# Nanobody variants against a carrier domain

The target was the carrier domain of a polyketide synthase-nonribosomal peptide synthetase from Aspergillus clavatus.

Target sequence: SSSADIYDIISDAFVTKLKTSLQVEGDRPIVDLTADTLGIDSLVAVDIRSWFIKELQVEIPVLKILSGATVGEMVTQAQELL

Starting nanobody, numbered sequentially along the chain: AVQLQASGGGFVQPGGSLRLSCAASGFTVSTKIVGWFRQAPGKEREFVSYILGISGMAYYADSVKGRFTISRDNSKNTVYLQMNSLRAEDTATYYCAKPARIIGLERPDGYDYWGQGTQVTVSS

Predicted complex (target, then binder):
Amino acid sequence: SSSADIYDIISDAFVTKLKTSLQVEGDRPIVDLTADTLGIDSLVAVDIRSWFIKELQVEIPVLKILSGATVGEMVTQAQELL
Amino acid sequence: AVQLQASGGGFVQPGGSLRLSCAASGFTVSTKIVGWFRQAPGKEREFVSYILGISGMAYYADSVKGRFTISRDNSKNTVYLQMNSLRAEDTATYYCAKPARIIGLERPDGYDYWGQGTQVTVSS
Repeated sequence: SSSADIYDIISDAFVTKLKTSLQVEGDRPIVDLTADTLGIDSLVAVDIRSWFIKELQVEIPVLKILSGATVGEMVTQAQELL
Repeated sequence: AVQLQASGGGFVQPGGSLRLSCAASGFTVSTKIVGWFRQAPGKEREFVSYILGISGMAYYADSVKGRFTISRDNSKNTVYLQMNSLRAEDTATYYCAKPARIIGLERPDGYDYWGQGTQVTVSS
């Protein structure tokens, strides 16, 4: 497994999590979208933080989730903390 | 309840082909990772392949690359393992499994739901 493989694994799972949590329908691409654009509030951000801890055993603080990073950038940050 | 059922095993000569099926219930194969492992007598379970949920990207052990193809049929909620150019070394019980987390996908202890196995025997 390569670094690109790990990015793909995390991205696939996180996108699934977000689409379910935010009730995003269809094939709308979200990787380049930010928390503000997706309508992620602090309650959802807490859920996202918990998800990263559960799935990857890494912590991305709520303030970082809400700070303007894209979905893809959050995946990269999570990967860097592995 | 999450359940997986592997099937499609059998006897085949070296160079032959088989397709294994993993019928899933309690989750949707189009959104979750499914992995294949195999275990020969007296050996530990070893990684064969996994397929990602939404993207459907596939990953393989070096020993099977180019010979095995993992795929899925979302309408039947089933994952397949197409095994071509089979060798005696491929003889094993094959298992499909769903991981507990999205790390450790090439290790058996990364998976918490296992199907019953299906026997593949490759002999002259």

All structures and binding outcomes described here were computed rather than measured.

## The CDR2 and CDR3 contacts

The first mutant changed the binder's tyrosine 50 to lysine, isoleucine 102 to valine and isoleucine 103 to arginine, and it ranked worse than the starting design. In that design, Tyr50 in CDR2 lay against target Ile9. In CDR3, Ile102 touched target Ile10, Ala13, Glu55 and Leu56, and Ile103 also met Leu56. The mutant could not be placed reliably on the target. Two new charges may have suited this largely nonpolar surface poorly, although no single change could be blamed. The starting design remained the template, meaning the best design so far and the basis of the next mutant.

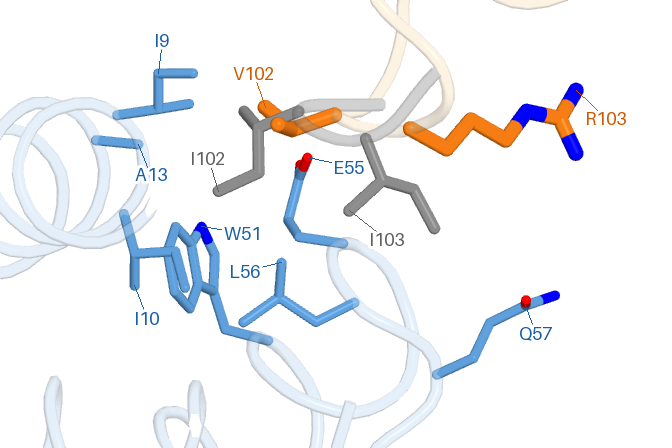
Isoleucine 102 to valine and isoleucine 103 to arginine, overlaid on the template pose, with old side chains in gray, new ones in orange and target residues, including Ile10, Glu55 and Leu56, in blue. In every panel, a dashed line is a polar contact in that particular model; the text counts only contacts that most of the models share.

Changing isoleucine 102 to tryptophan also lowered computed binding. Besides its side-chain packing, Ile102 had made a hydrogen bond from its backbone to target Glu55. No dependable pose emerged with tryptophan, whose indole ring was probably too bulky for the space between the target's helices.

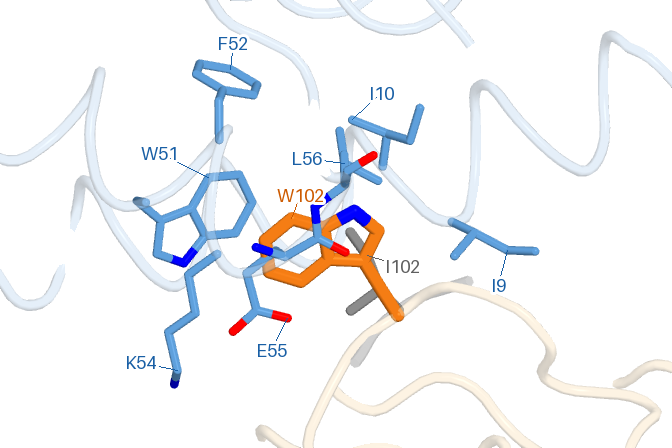
Isoleucine 102 to tryptophan, overlaid on the template pose near target Ile10, Trp51 and Leu56.

With methionine 57 changed to lysine in CDR2, computed binding went up. Met57 had simply rested against target Asp8, whereas Lys57 formed a salt bridge with it. Lysine keeps a long, flexible chain and adds a positive charge, which plausibly suited this acidic partner. This mutant became the template.

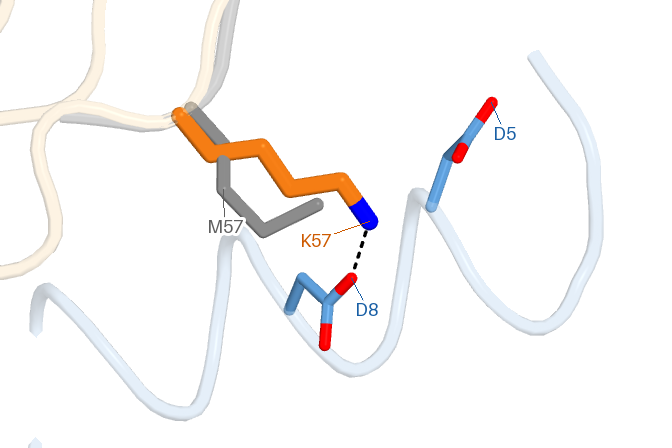
Methionine 57 to lysine, with target Asp5 and Asp8.

The change of alanine 100 to arginine in CDR3 left the ranking about the same. Ala100 had only grazed target Lys54 and Glu55, and Arg100 found no lasting partner despite its reach and charge. The template kept alanine.

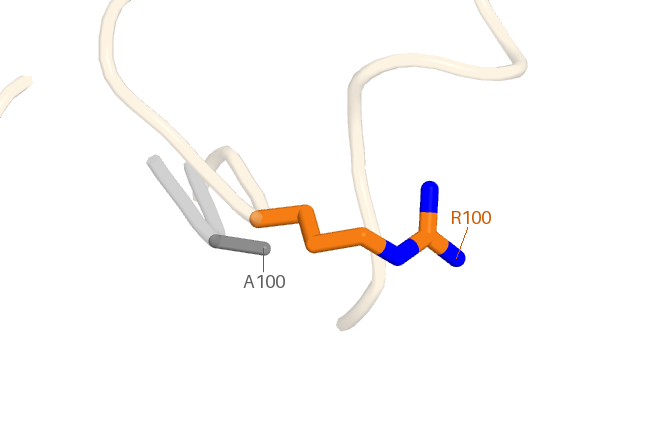
Alanine 100 to arginine, with no target residue near enough to be drawn.

Next to it, arginine 101 to glycine ranked lower. Arg101 had lain against target Glu55, and the glycine mutant had no well-defined pose. Removing the side chain may have cost both packing and a favorable charge, while also making the loop more flexible.

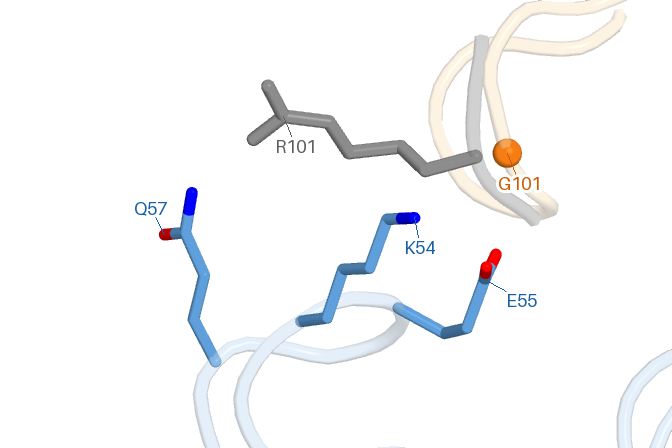
Arginine 101 to glycine, with target Lys54, Glu55 and Gln57.

Computed binding went down sharply when leucine 52 was changed to histidine. This CDR2 leucine had covered target Ile9 and Asp12, about one helical turn apart. The mutant's position was uncertain, but a flat, polar ring was probably a poor substitute for an aliphatic side chain there.

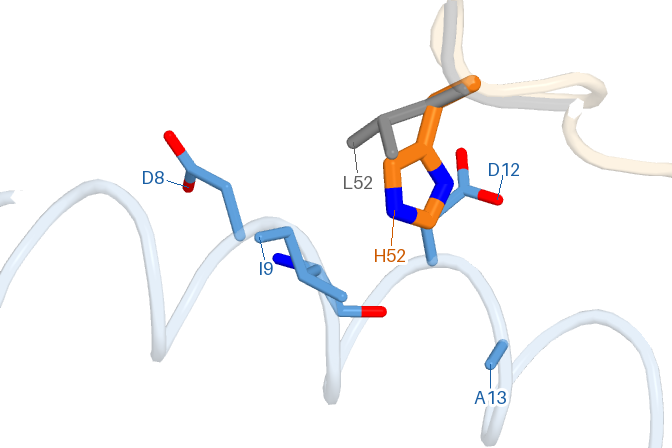
Leucine 52 to histidine, overlaid on the template pose near target Ile9 and Asp12.

## CDR1 and the neighboring loops

The mutant carrying lysine 32 to alanine in CDR1 ranked better and became the template. Neither Lys32 nor Ala32 made persistent contact with the target, so the contacts did not explain the gain.

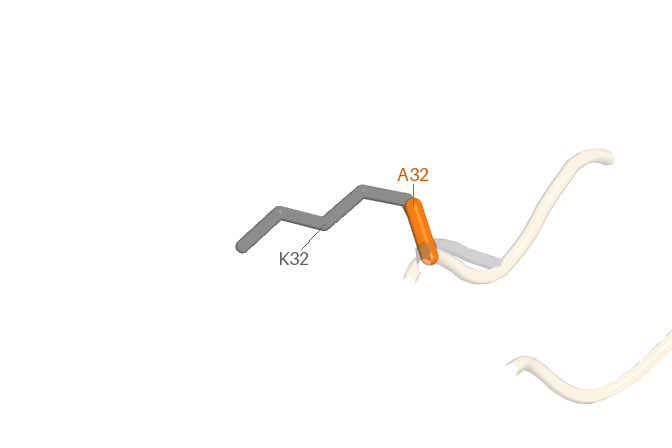
Lysine 32 to alanine, with no target residue near enough to be drawn.

Three changes together, leucine 52 to valine, serine 55 to phenylalanine and alanine 100 to leucine, ranked far worse. In the template, Leu52 touched target Asp8, Ile9 and Asp12, Ser55 hydrogen-bonded to Asp12 through both backbone and side chain, and Ala100 just brushed target Glu55. No reliable complex was obtained for the mutant. Valine's shorter reach and the loss of the serine hydroxyl were both plausible causes, but their effects could not be separated.

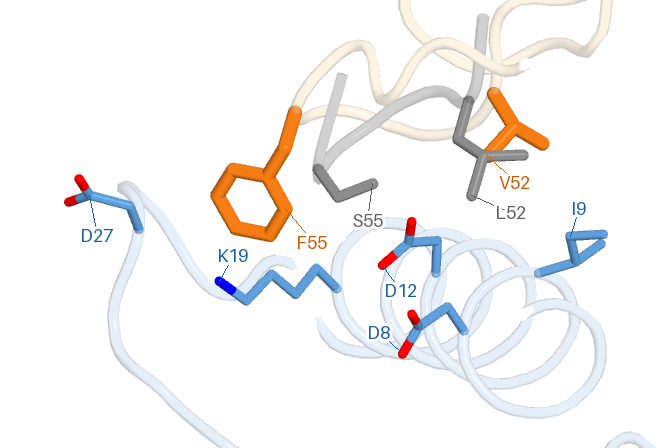
Leucine 52 to valine and serine 55 to phenylalanine, with target residues including Asp8, Ile9 and Asp12.

Isoleucine 102 to threonine ranked lower than the template. Thr102 kept the backbone hydrogen bond to target Glu55 and added one from its side chain. It still touched target Ala13 and Leu56 and now met Ile9, but no longer packed against Ile10 or Glu55. The extra hydrogen bond apparently did not compensate for a smaller, more polar residue in a mostly hydrophobic site.

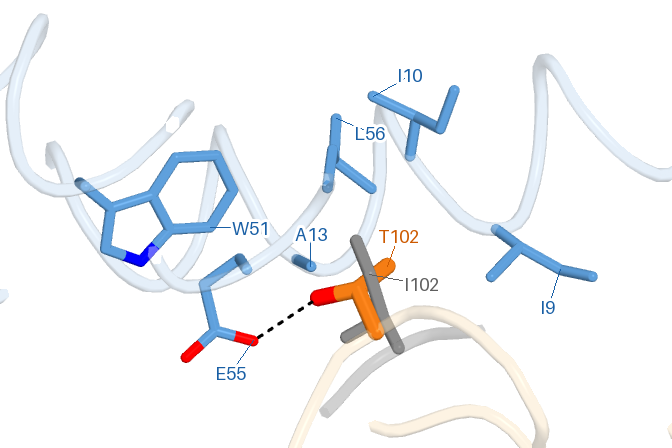
Isoleucine 102 to threonine, with target residues including Ile10, Ala13, Glu55 and Leu56.

Pairing threonine 31 to serine with isoleucine 103 to proline sent computed binding far down. Thr31 had made only marginal contact with target Thr16, while Ile103 had rested on target Leu56. The mutant lacked a trustworthy pose. Proline, which restricts the backbone and could have distorted CDR3, was the likelier cause, though it was not tested alone.

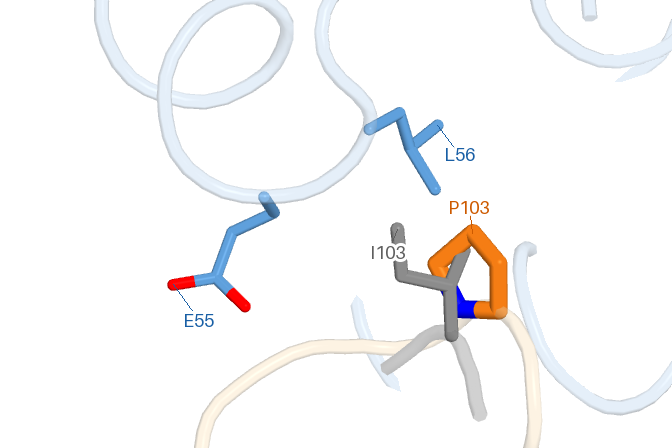
Isoleucine 103 to proline, with target Glu55 and Leu56.

## Along the target helix bearing Ile9 and Asp12

A mutant combining tyrosine 50 to tryptophan, isoleucine 54 to histidine and glycine 56 to arginine, all in CDR2, ranked far lower. Trp50 still met target Ile9. His54 retained the backbone hydrogen bond to target Asp12 and the contact with Val15, but exchanged Thr16 for Lys19. Gly56 had skimmed target Asp12, whereas Arg56 had no stable partner. Elsewhere, binder Leu52 lost target Asp8, and binder Arg101 gained target Gln57. These modest shifts did not clearly account for so large a fall.

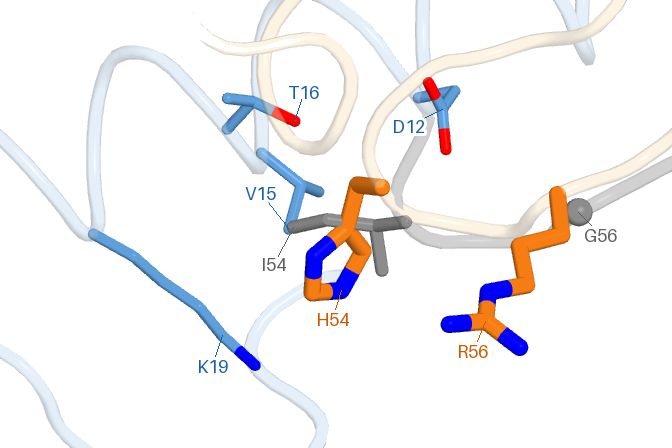
Isoleucine 54 to histidine and glycine 56 to arginine, with target Asp12, Val15, Thr16 and Lys19.

A mutant combining tyrosine 50 to phenylalanine, glycine 56 to arginine and alanine 100 to arginine ranked higher. Phe50 preserved the packing against target Ile9, Arg56 again made no lasting contact, and Arg100, like alanine, only grazed target Glu55. Binder Tyr59 gained a contact with target Ile9, while binder Leu52 lost its contact with Asp8. A more hydrophobic cover over Ile9 may have helped, but the phenylalanine was never tested alone. All three changes passed into the template.

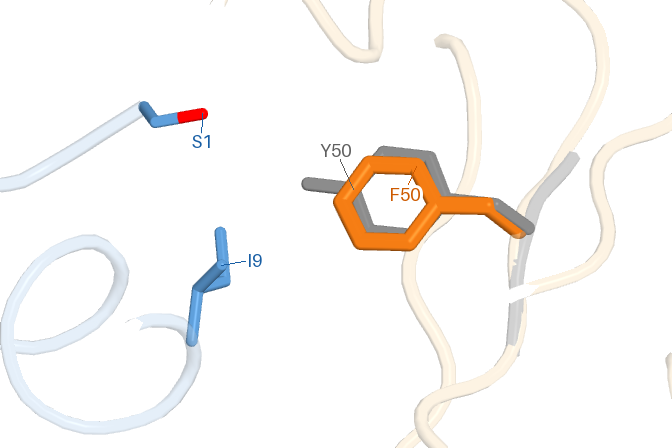
Tyrosine 50 to phenylalanine, with target Ser1 and Ile9.

Computed binding went down with leucine 105 to methionine. Leu105 had reached target Ile9 from CDR3, and Met105 did not hold that contact. The branched leucine probably fitted there better than the more flexible methionine.

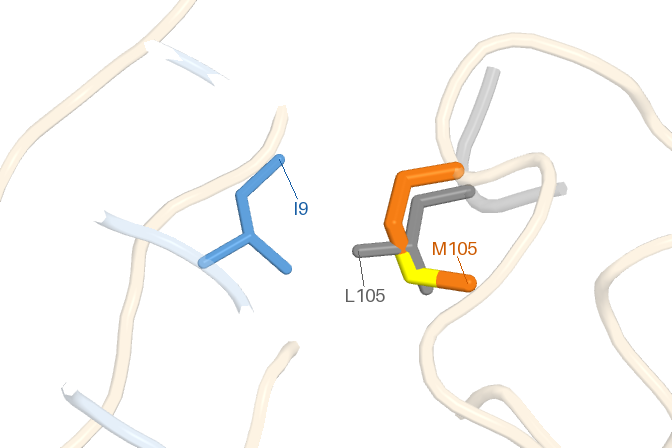
Leucine 105 to methionine, with target Ile9.

Changing isoleucine 54 to glycine made little difference to the ranking, and the template was retained. The packing against target Val15 and Thr16 disappeared, as did a backbone hydrogen bond from binder Gly53 to target Asp12, but Gly54 kept its own backbone bond to Asp12. The isoleucine side chain thus seemed to offer little net benefit.

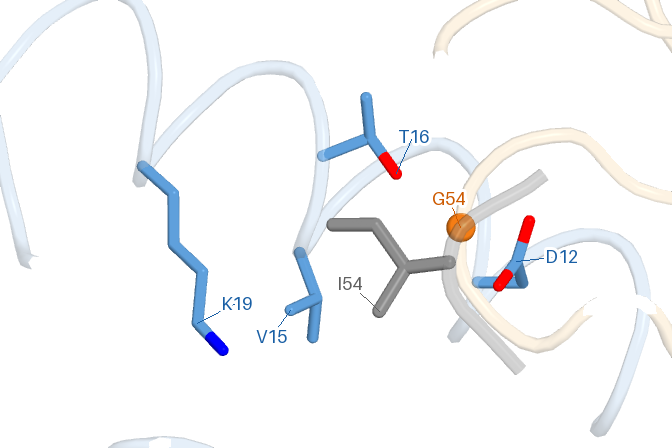
Isoleucine 54 to glycine, with target Asp12, Val15, Thr16 and Lys19.

Threonine 31 to aspartate together with isoleucine 102 to valine ranked worse. Asp31 touched target Thr16, as threonine had. Val102 kept its contacts with target Ala13, Glu55 and Leu56 but lost Ile10 and Trp51, both of which isoleucine reached in this template. Being one carbon shorter, valine may have underfilled the site, although the new charge at position 31 could also have contributed.

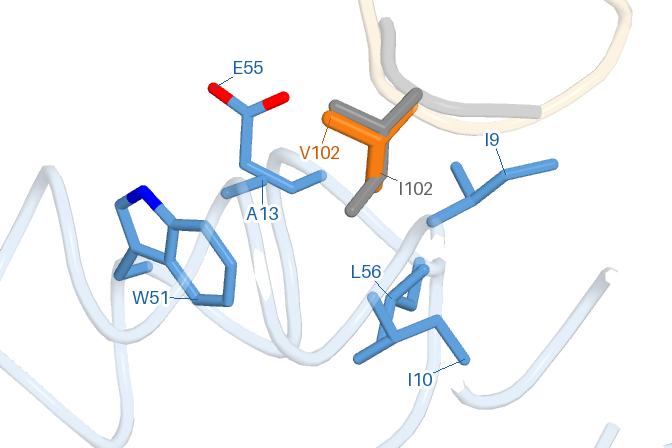
Isoleucine 102 to valine, with target residues including Ile10, Ala13, Trp51 and Leu56.

When lysine 57 was changed to tyrosine and leucine 105 to isoleucine, computed binding went down steeply. Lys57 had formed the salt bridge with target Asp8, and Leu105 had lain against target Ile9. The mutant could not be positioned with confidence. Tyrosine cannot supply the positive charge and isoleucine branches differently from leucine, so either change, or both, could have been responsible.

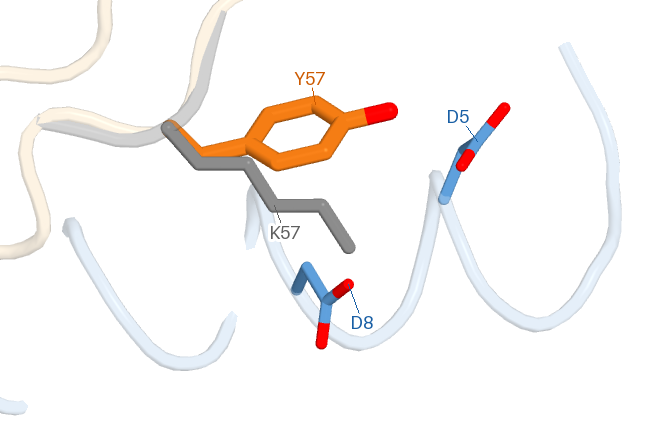
Lysine 57 to tyrosine, overlaid on the template pose near target Asp5 and Asp8.

Isoleucine 54 to glycine together with arginine 56 to glycine ranked better, and both changes entered the template. Gly54 again gave up target Val15 and Thr16 while keeping its backbone bond to Asp12, and neither residue at position 56 engaged the target steadily. Binder Gly53 lost its bond to Asp12, and binder Lys57 lost its packing against Asp8 but kept the salt bridge. Because Gly54 alone had been neutral, the comparison pointed to the removal of Arg56, at least alongside Gly54. The contacts offered no explanation, although glycine may have eased the turn in CDR2.

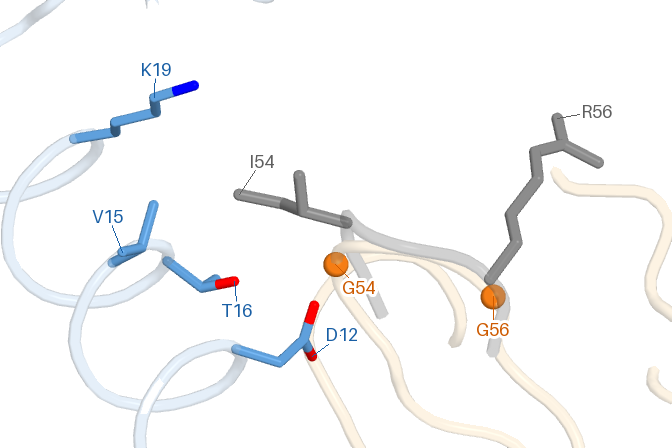
Isoleucine 54 to glycine and arginine 56 to glycine, with target Asp12, Val15, Thr16 and Lys19.

## The site between the target helices

The combination of valine 29 to leucine, threonine 31 to aspartate and isoleucine 102 to proline ranked far worse. In CDR1, position 29 had no regular target contact before or after, and position 31 stayed against target Thr16. Ile102 had touched target Ile10, Ala13, Trp51, Glu55 and Leu56, but Pro102 met only Leu56 and lost the backbone hydrogen bonding to Glu55. Binder Tyr59 also parted from target Ile9. Proline's compact ring and lack of an amide hydrogen fitted the losses at position 102, though the CDR1 changes could not be excluded as causes of the fall.

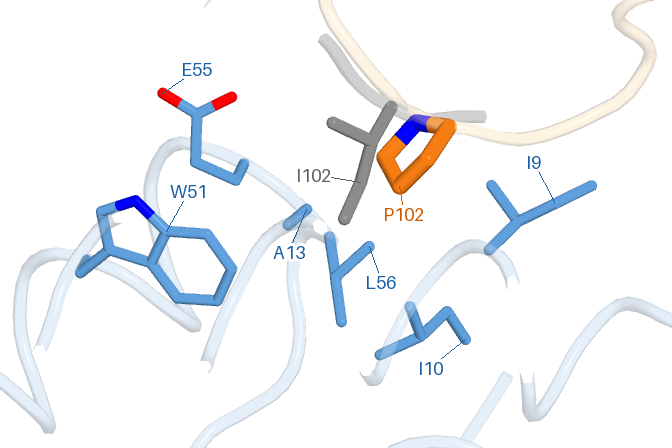
Isoleucine 102 to proline, with target residues including Ile10, Trp51, Glu55 and Leu56.

Isoleucine 102 to histidine drove computed binding far down. In place of isoleucine's packing between the helices and its backbone bonds to target Glu55, no credible pose was found. As with the other replacements here, the result suggested a site that selected for both aliphatic character and isoleucine's particular shape.

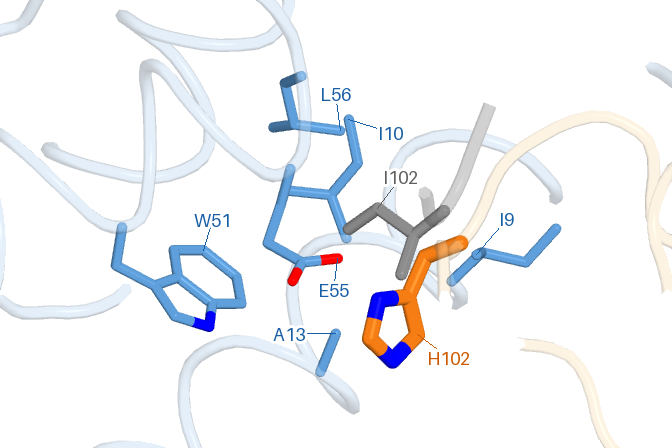
Isoleucine 102 to histidine, overlaid on the template pose near target Ile10, Ala13, Trp51 and Leu56.

## The interface as a whole

The best design carried five changes: lysine 32 to alanine, tyrosine 50 to phenylalanine, isoleucine 54 to glycine, methionine 57 to lysine and alanine 100 to arginine. It ranked far higher than the starting design, and its interface was predicted with moderate confidence.

Final sequence: AVQLQASGGGFVQPGGSLRLSCAASGFTVSTAIVGWFRQAPGKEREFVSFILGGSGKAYYADSVKGRFTISRDNSKNTVYLQMNSLRAEDTATYYCAKPRRIIGLERPDGYDYWGQGTQVTVSS

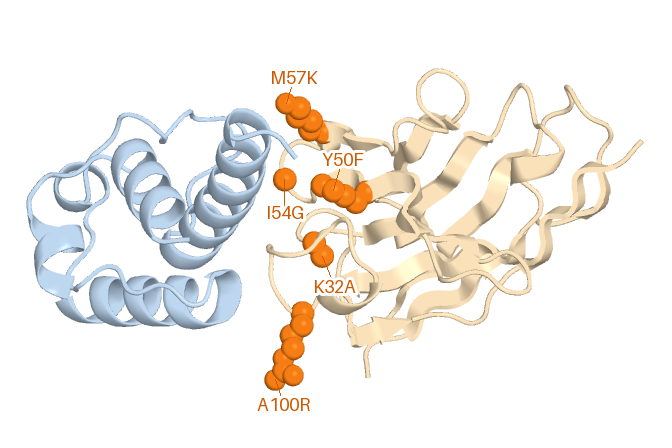
The final complex, with the target in pale blue, the binder in pale orange and the side chains that differ from the start as orange spheres.

The predictions favored a binder that covered the target's hydrophobic helical surface with closely fitting side chains. Binder Ile102 sat among target Ile10, Ala13, Trp51 and Leu56, with its backbone bonded to Glu55. It was flanked by Ile103 on target Leu56 and by the long, positive Arg101 along target Glu55 and Gln57. Target Ile9 was best covered by leucines at binder positions 52 and 105, accompanied by the aromatic Phe50 and Tyr59.

Around this core, the favored designs met the target's acidic residues with complementary groups: Lys57 for target Asp8, and the Ser55 hydroxyl and CDR2 backbone for target Asp12. Binder positions 54 and 56 needed no side chain, and alanine was preferred to lysine at 32. The predictions argued against larger or polar residues at 102, histidine at 52, glycine at 101 and methionine at 105. Less certainly, because the evidence came from combined changes, they also disfavored valine at 52 or 102, proline at 102 or 103, and aromatic replacements for Ser55 or Lys57.